Student: The target is acylphosphatase-2, with this sequence: MSALTKASGALKSVDYEVFGRVQGVCFRMYTEEEARKLGVVGWVKNTRQGTVTGQVQGPEDKVNAMKSWLSKVGSPSSRIDRTNFSNEKEISKLDFSGFSTRY

The starting minibinder has this sequence: NGGGGEESEEERERRLRRLRERVKRRVRELRREFVRQGVSESVFNRVASLLLSAVDDREYAFEAAKLLKKLPERILRMIEAILDEIWRELSQ

Here is the predicted structure of the unmutated complex.
Amino acid sequence: MSALTKASGALKSVDYEVFGRVQGVCFRMYTEEEARKLGVVGWVKNTRQGTVTGQVQGPEDKVNAMKSWLSKVGSPSSRIDRTNFSNEKEISKLDFSGFSTRY
Amino acid sequence: NGGGGEESEEERERRLRRLRERVKRRVRELRREFVRQGVSESVFNRVASLLLSAVDDREYAFEAAKLLKKLPERILRMIEAILDEIWRELSQ
């Protein structure tokens, strides 16, 4: 856990759901890449309702950066109307070994 | 690498060859839609080249994805579906 635990010491978990034009614009692919760059773990999935949902875990500062990306940036072709975050909490260990797309 | 674990290099190569053939087929379908929508052949050739290259190097997937802003919606959906399949296969 050396790289994932160096930034802040506290590990956080948050769930998210992204609303807007977020399917059909490679949102999931870009989410995986951003997670890799930041060093966070979790997963991302398209929903039947047209949103993108998932979970992010990692050092607090990296999770906060990922939350910002999920709210304000997204994939180049996306339009994010809003993003809901829930179940935000401190955790003692990561529940995932990497960041993956679920189908 | 047996039926559930790490994939052997030979198995991976076979899987990628099958993926390339599927991508080629989907690119041929994509070409028909480019023609139907009146999008230039030069744009199609660039997209096709990037999609086929992405089978070998996933960085080309990001290059192809940058083009999604400027194309008709049906074409964008077709390109995204091809990229999704490539990404899924390369992430195993």

Every structure and outcome here is predicted, and none comes from measurement.

The first trial makes three changes to the binder: A65K, D84H and R88A. A65, on helix 3, rests against the target's C26 and Y30. On helix 4, D84 forms a salt bridge with target R28, and R88 lies against target Y103. Does the variant bind less well than our baseline, the starting design?

Tutor: Yes, it is predicted to bind far less well, and it has no reliable placement on the target. Lysine may crowd a tight spot while the other changes remove useful contacts, but their effects cannot be separated here.

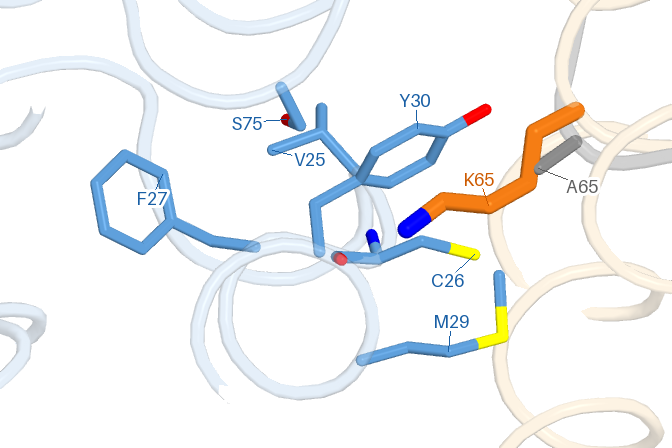
A65K is shown near target C26, M29 and Y30, with the old side chain gray, the new one orange and the target's residues blue. Dashes in these pictures mark polar contacts in a single prediction; the discussion ignores those that don't recur across predictions.

Student: L83, on binder helix 4, touches the target's C26. Does L83Q weaken or strengthen the grip?

Tutor: It weakens the predicted grip, and the binder's position becomes uncertain. Glutamine is close to leucine in size, but its polar amide probably makes a poorer neighbor for a largely nonpolar cysteine.

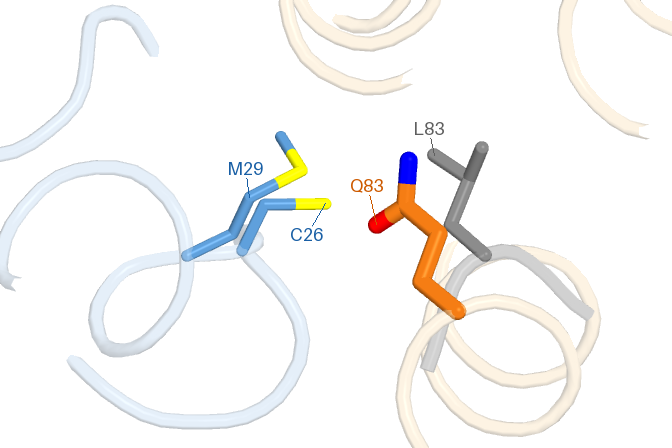
L83Q is shown with target C26 and M29.

Student: What about A65F, at the alanine beside target C26 and Y30? Good idea or bad idea for binding?

Tutor: Bad idea; predicted binding drops. No dependable arrangement emerges to show new contacts. Alanine lets a helix approach a surface closely, so I infer that a phenyl ring needs more room than this spot offers, even though it is hydrophobic.

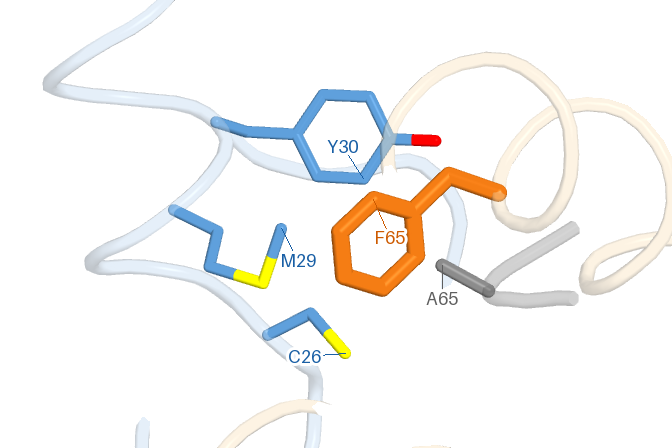
A65F is shown with target C26, M29 and Y30.

Student: E80, on binder helix 4, lies against the target's loop residues G24 and C26 and makes a salt bridge with its R28. Would you keep E80Y or drop it?

Tutor: Drop it; modelled binding suffers badly, and the complex has no trustworthy geometry. Tyrosine cannot supply the negative charge that pairs with R28, and its ring may also fit poorly against the loop.

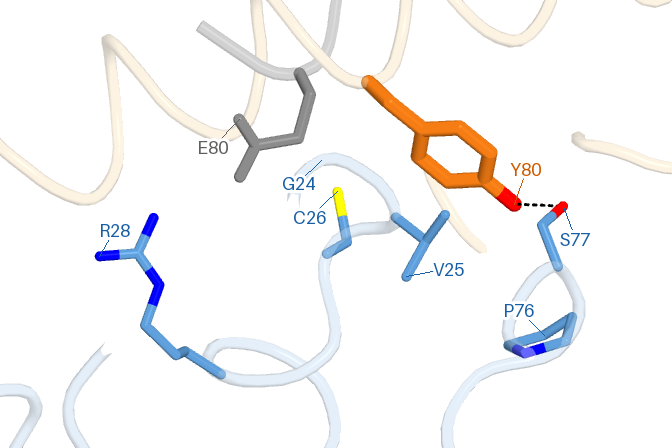
E80Y is shown with target G24, V25, C26 and R28.

Student: R88G removes the binder side chain that leans on target Y103. True or false: this variant and the baseline bind about equally?

Tutor: False; the variant is predicted to bind worse. Glycine only grazes Y103. The likely cost is the loss of arginine's long side chain against the tyrosine, and glycine's flexibility may also loosen the end of helix 4.

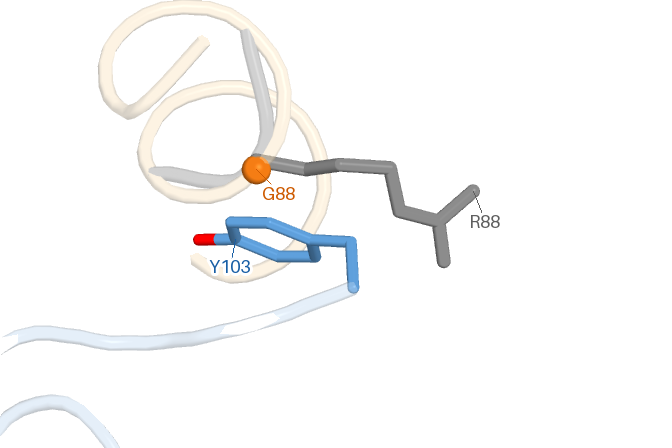
R88G is shown with target Y103.

Student: Binder F62, on helix 3, sits against M29, Y30 and E33 of a target helix, with a backbone hydrogen bond to Y30. Where does F62R stand relative to the baseline?

Tutor: Behind it in predicted binding, with no clear docking position. Arginine could in principle pair with E33, but the methionine and tyrosine probably need a flat, nonpolar partner more than the glutamate needs a positive one.

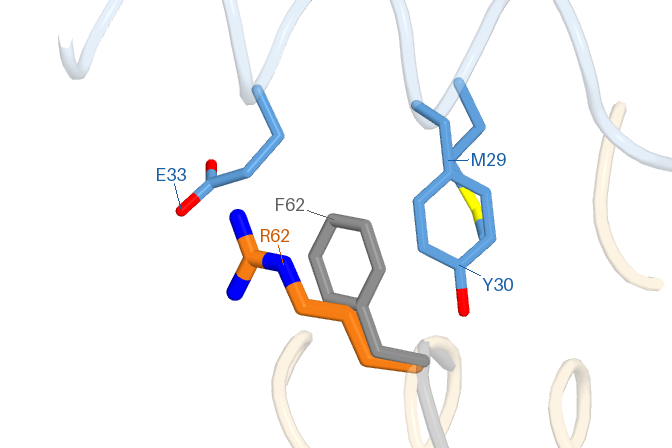
F62R is shown with target M29, Y30 and E33.

Student: E10, on binder helix 1, has no lasting contact with the target. Does E10D bind less well than the baseline?

Tutor: No, it is expected to bind about as well. Aspartate keeps the charge and likewise stays off the target, which probably explains the indifference. The baseline retains E10.

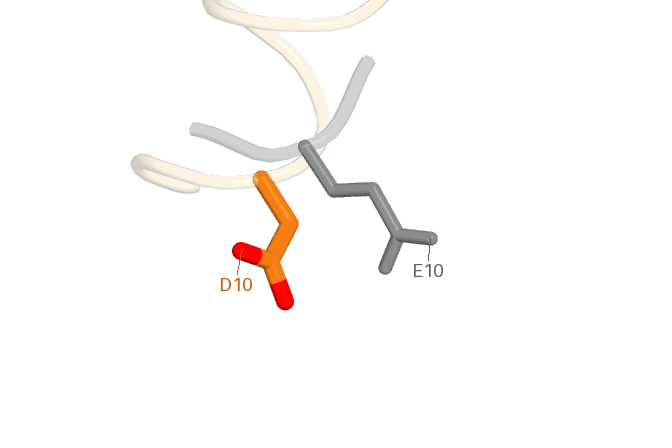
E10D is shown, with no target residue close enough to draw.

Student: The next trial combines K69P, L76I and S91Q. K69, on binder helix 3, meets the target's loop residues P76 and S77, with a backbone hydrogen bond to S77. Binder L76 and S91, on helix 4, make no consistent target contact. Do these changes weaken or strengthen the grip?

Tutor: They strengthen the predicted grip, and all three enter the baseline. P69 still nestles against target P76 and S77, without the hydrogen bond. Binder I76 brushes target G24, and Q91 lightly reaches target E32, T101 and Y103. Meanwhile, binder L83 loses its packing against C26. Compact, rigid proline may suit the loop, or the light new contacts may add up, but no single change can take the credit.

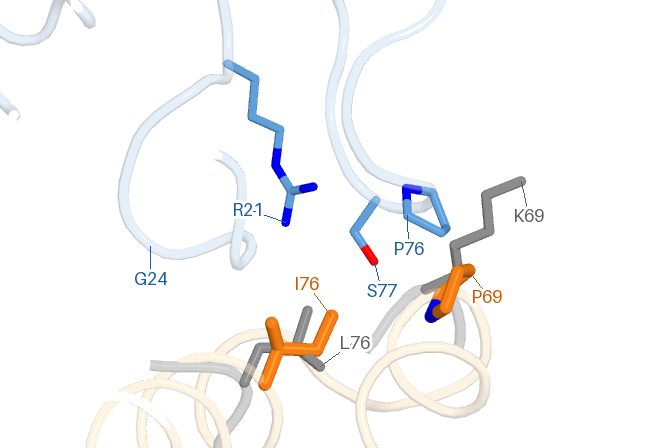
K69P and L76I are shown with target R21, G24, P76 and S77.

Student: Now take F62V, A65R and R88Y together. On the target, F62 covers M29, Y30 and E33, A65 meets C26 and Y30, and R88 meets Y103. Good idea or bad idea?

Tutor: Bad idea; computed binding falls steeply, and the binder finds no convincing seat. Valine may cover too little of the target helix, while arginine may overfill the alanine's space. That fits the earlier trials, though this one cannot divide the blame among its three changes.

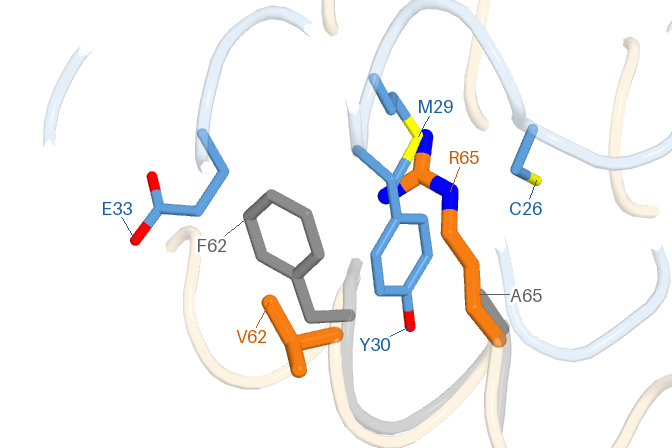
F62V and A65R are shown with target C26, M29, Y30 and E33.

Student: D84N alters only the binder aspartate that forms a salt bridge with target R28. Would you keep it or drop it?

Tutor: Drop it; predicted binding suffers. Asparagine makes only a glancing contact with R28. Since it has nearly the shape of aspartate but is neutral, the negative charge appears to be what matters here.

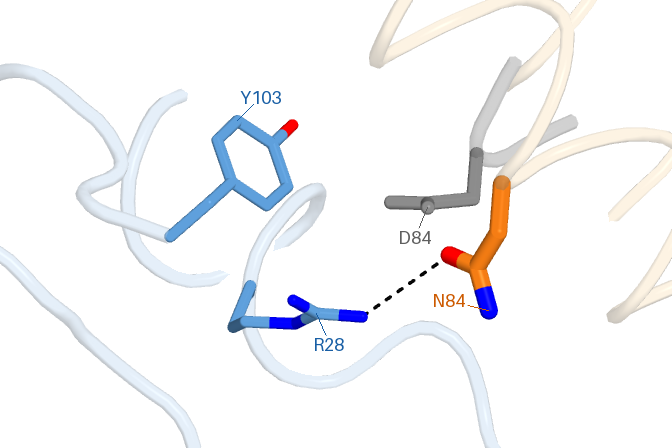
D84N is shown with target R28 and Y103.

Student: K66, on binder helix 3, just brushes target Y30. Suppose I claim that K66M and the baseline bind about equally. True or false?

Tutor: False; modelled binding is worse. Methionine skims target Y30 and P76 without settling against either. These faint contacts do not explain the loss.

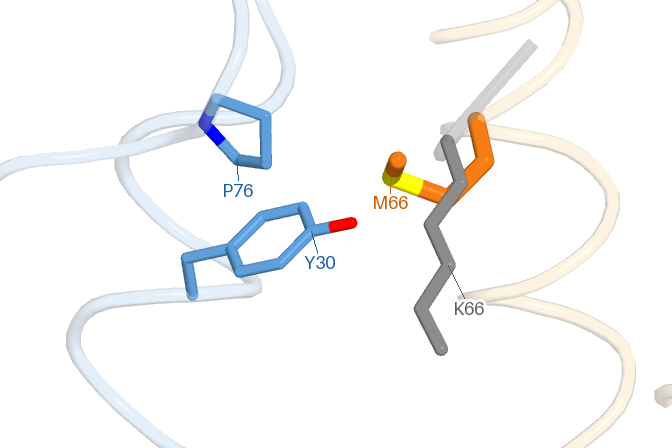
K66M is shown with target Y30 and P76.

Student: Next come R58G, F62W and R77D. On binder helix 3, R58 forms a salt bridge with target E32, and F62 covers target M29, Y30 and E33. R77, on helix 4, hydrogen bonds to the target backbone at Q23 and G24, but sits near the target's similarly charged R21. Where does this variant stand?

Tutor: Far behind the baseline in predicted binding, with a placement too uncertain to read. Aspartate could ease the repulsion from R21, but its side chain cannot donate arginine's hydrogen bonds. Glycine gives up a salt bridge, and tryptophan may be too large. Any of these could contribute.

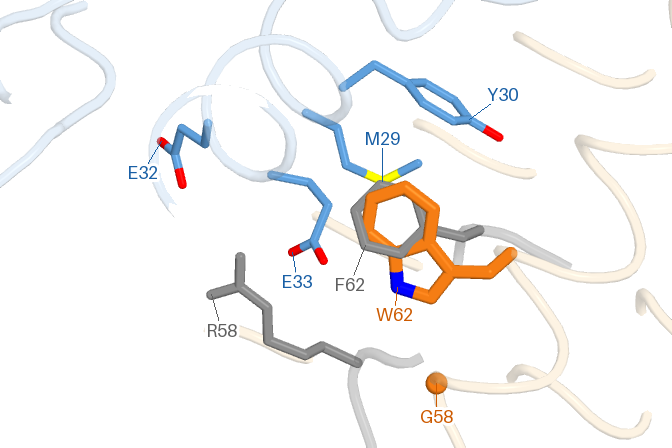
F62W and R58G are shown with target M29, Y30, E32 and E33.

Student: S53, on binder helix 2, has no persistent contact with the target. Does S53R bind less well than the baseline?

Tutor: No, it is predicted to bind better, so S53R joins the baseline. Arginine makes no persistent target contact either, so the contacts leave this gain unexplained.

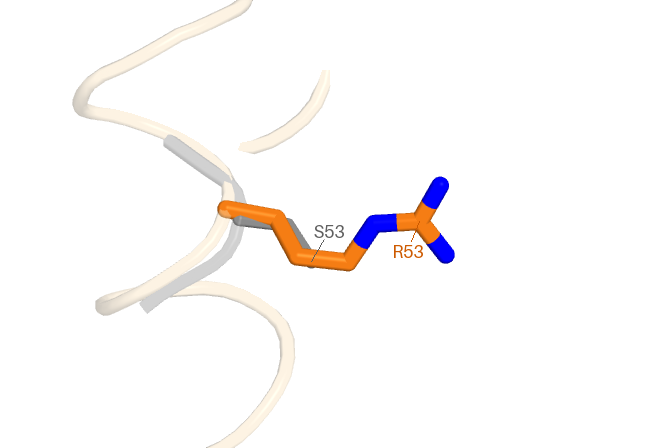
S53R is shown, with no target residue near enough to draw.

Student: Binder L68, on helix 3, lies against target V25 in the starting design, but in the current baseline it only grazes C26 and S77. Does L68M weaken or strengthen the grip?

Tutor: It greatly strengthens the predicted grip and is carried forward. Methionine settles against target C26. Its unbranched, flexible chain probably reaches a fit that branched leucine cannot, while keeping the contact nonpolar.

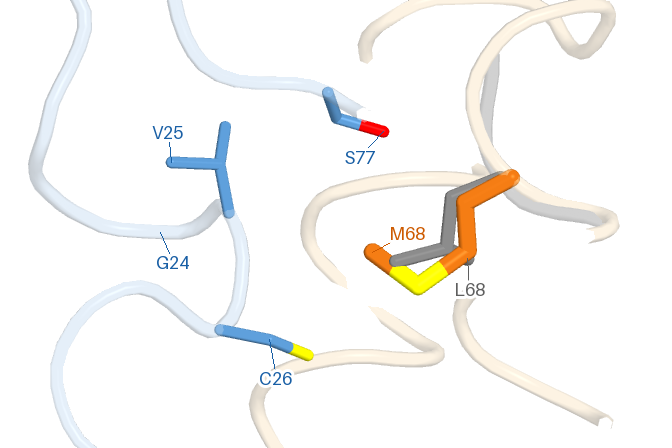
L68M is shown with target G24, V25, C26 and S77.

Student: N1 is in the loop at the very start of the binder and has no regular target partner. Is N1S a good or bad idea?

Tutor: Neither, really. Predicted binding holds steady, and the baseline stays as it is. Serine finds no regular partner either, so the interface probably does not feel the swap.

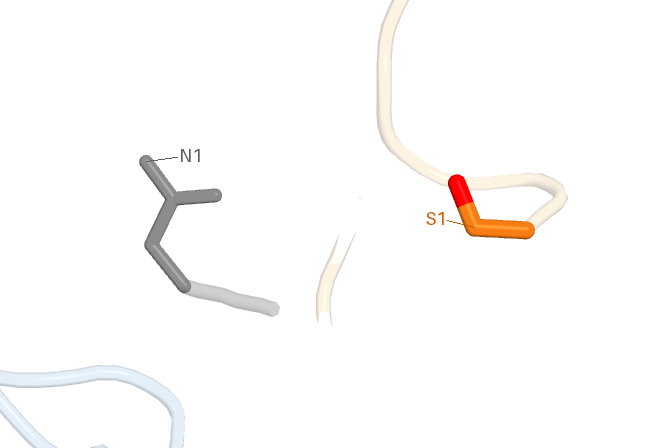
N1S is shown, with no target residue within drawing range.

Student: N1G takes the side chain off that same unengaged residue. Keep it or drop it?

Tutor: Either way; computed binding hardly shifts, and the baseline keeps N1. Glycine also forms no stable target contact. Together, the two trials suggest that this end of the chain matters little to the interface.

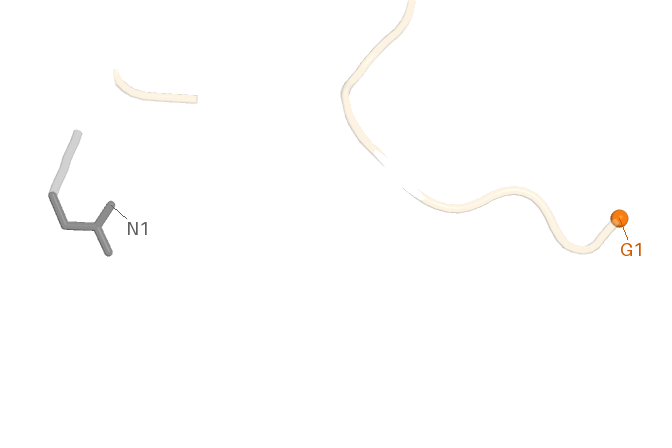
N1G is shown, with no target residue close enough to appear.

Student: R88F puts an aromatic ring where the binder's arginine rests on target Y103. True or false: it binds about as well as the baseline?

Tutor: False; it is expected to bind worse. Phenylalanine still lies against Y103 and even gains a backbone hydrogen bond to it, so the contacts do not account for the decline. Since glycine also loses ground here, arginine's charge or flexible reach may matter.

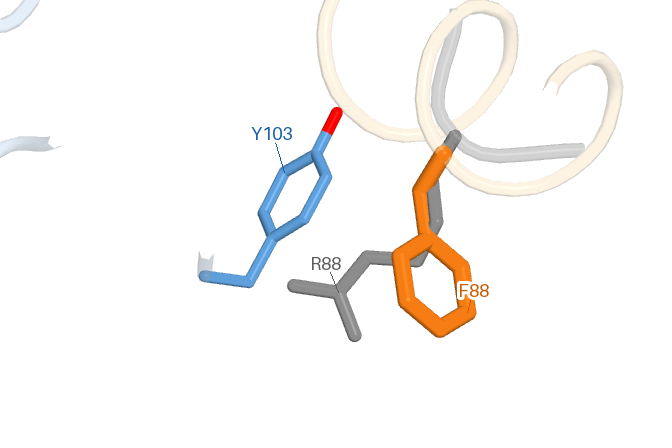
R88F is shown with target Y103.

Student: Binder F62 still covers target M29, Y30 and E33, with a backbone hydrogen bond to Y30. Where does F62H stand relative to the baseline?

Tutor: Far behind in predicted binding. H62 keeps the backbone hydrogen bond and the E33 contact, but no longer packs against M29 or Y30. Its smaller, more polar ring probably cannot replace phenylalanine on that hydrophobic patch.

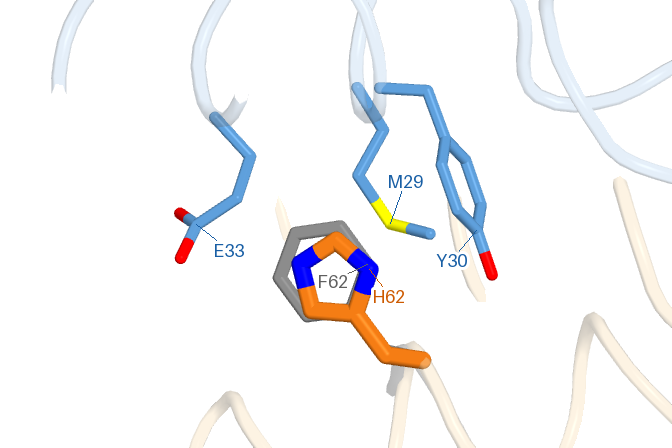
F62H is shown with target M29, Y30 and E33.

Student: Which design is best overall?

Tutor: The one carrying S53R, L68M, K69P, L76I and S91Q. It is predicted to bind far better than the start, and its interface is modelled with confidence. Its sequence is: NGGGGEESEEERERRLRRLRERVKRRVRELRREFVRQGVSESVFNRVASLLLRAVDDREYAFEAAKLMPKLPERIIRMIEAILDEIWRELQQ

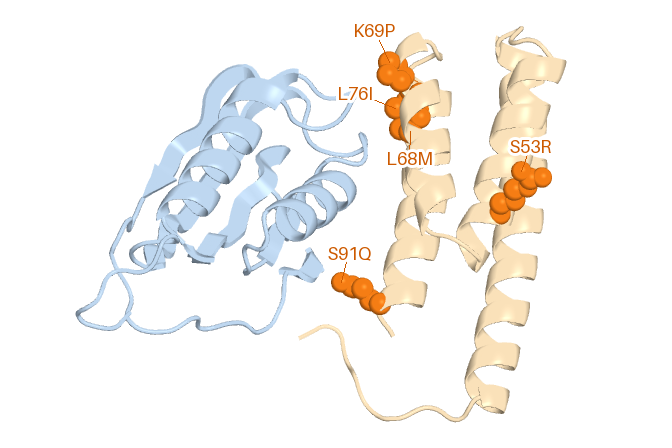
The whole final complex is shown with the target pale blue, the binder pale orange and the side chains that differ from the start as orange spheres.

Student: So what does this target want from a binder?

Tutor: The predictions favor closely fitted nonpolar side chains over the target's C26, M29 and Y30, supplied by binder helices 3 and 4. Phenylalanine suits position 62, where arginine and histidine each do worse. Small alanine suits 65, methionine is much preferred to leucine at 68, and leucine beats glutamine at 83. In the final design, binder A61, L83 and W87 all meet target M29, and W87 also hydrogen bonds to E32, although no trial tests 61 or 87.

Around that patch, they favor negative charges at binder 80 and 84 to pair with target R28, and arginine at 88 against target Y103. Binder E73 pairs with target R21, and R77 bonds to the target backbone at Q23, but neither is tested alone. Proline at 69 fits against target P76 and S77, with a benefit seen only alongside L76I and S91Q. Binder R53 and K66 are also favored, for reasons the contacts do not reveal.

The predictions argue against adding bulk at 65, putting polar groups on the nonpolar patch, or removing the acids that face R28. They also caution against judging a change by its contacts alone, since an added hydrogen bond can accompany weaker predicted binding.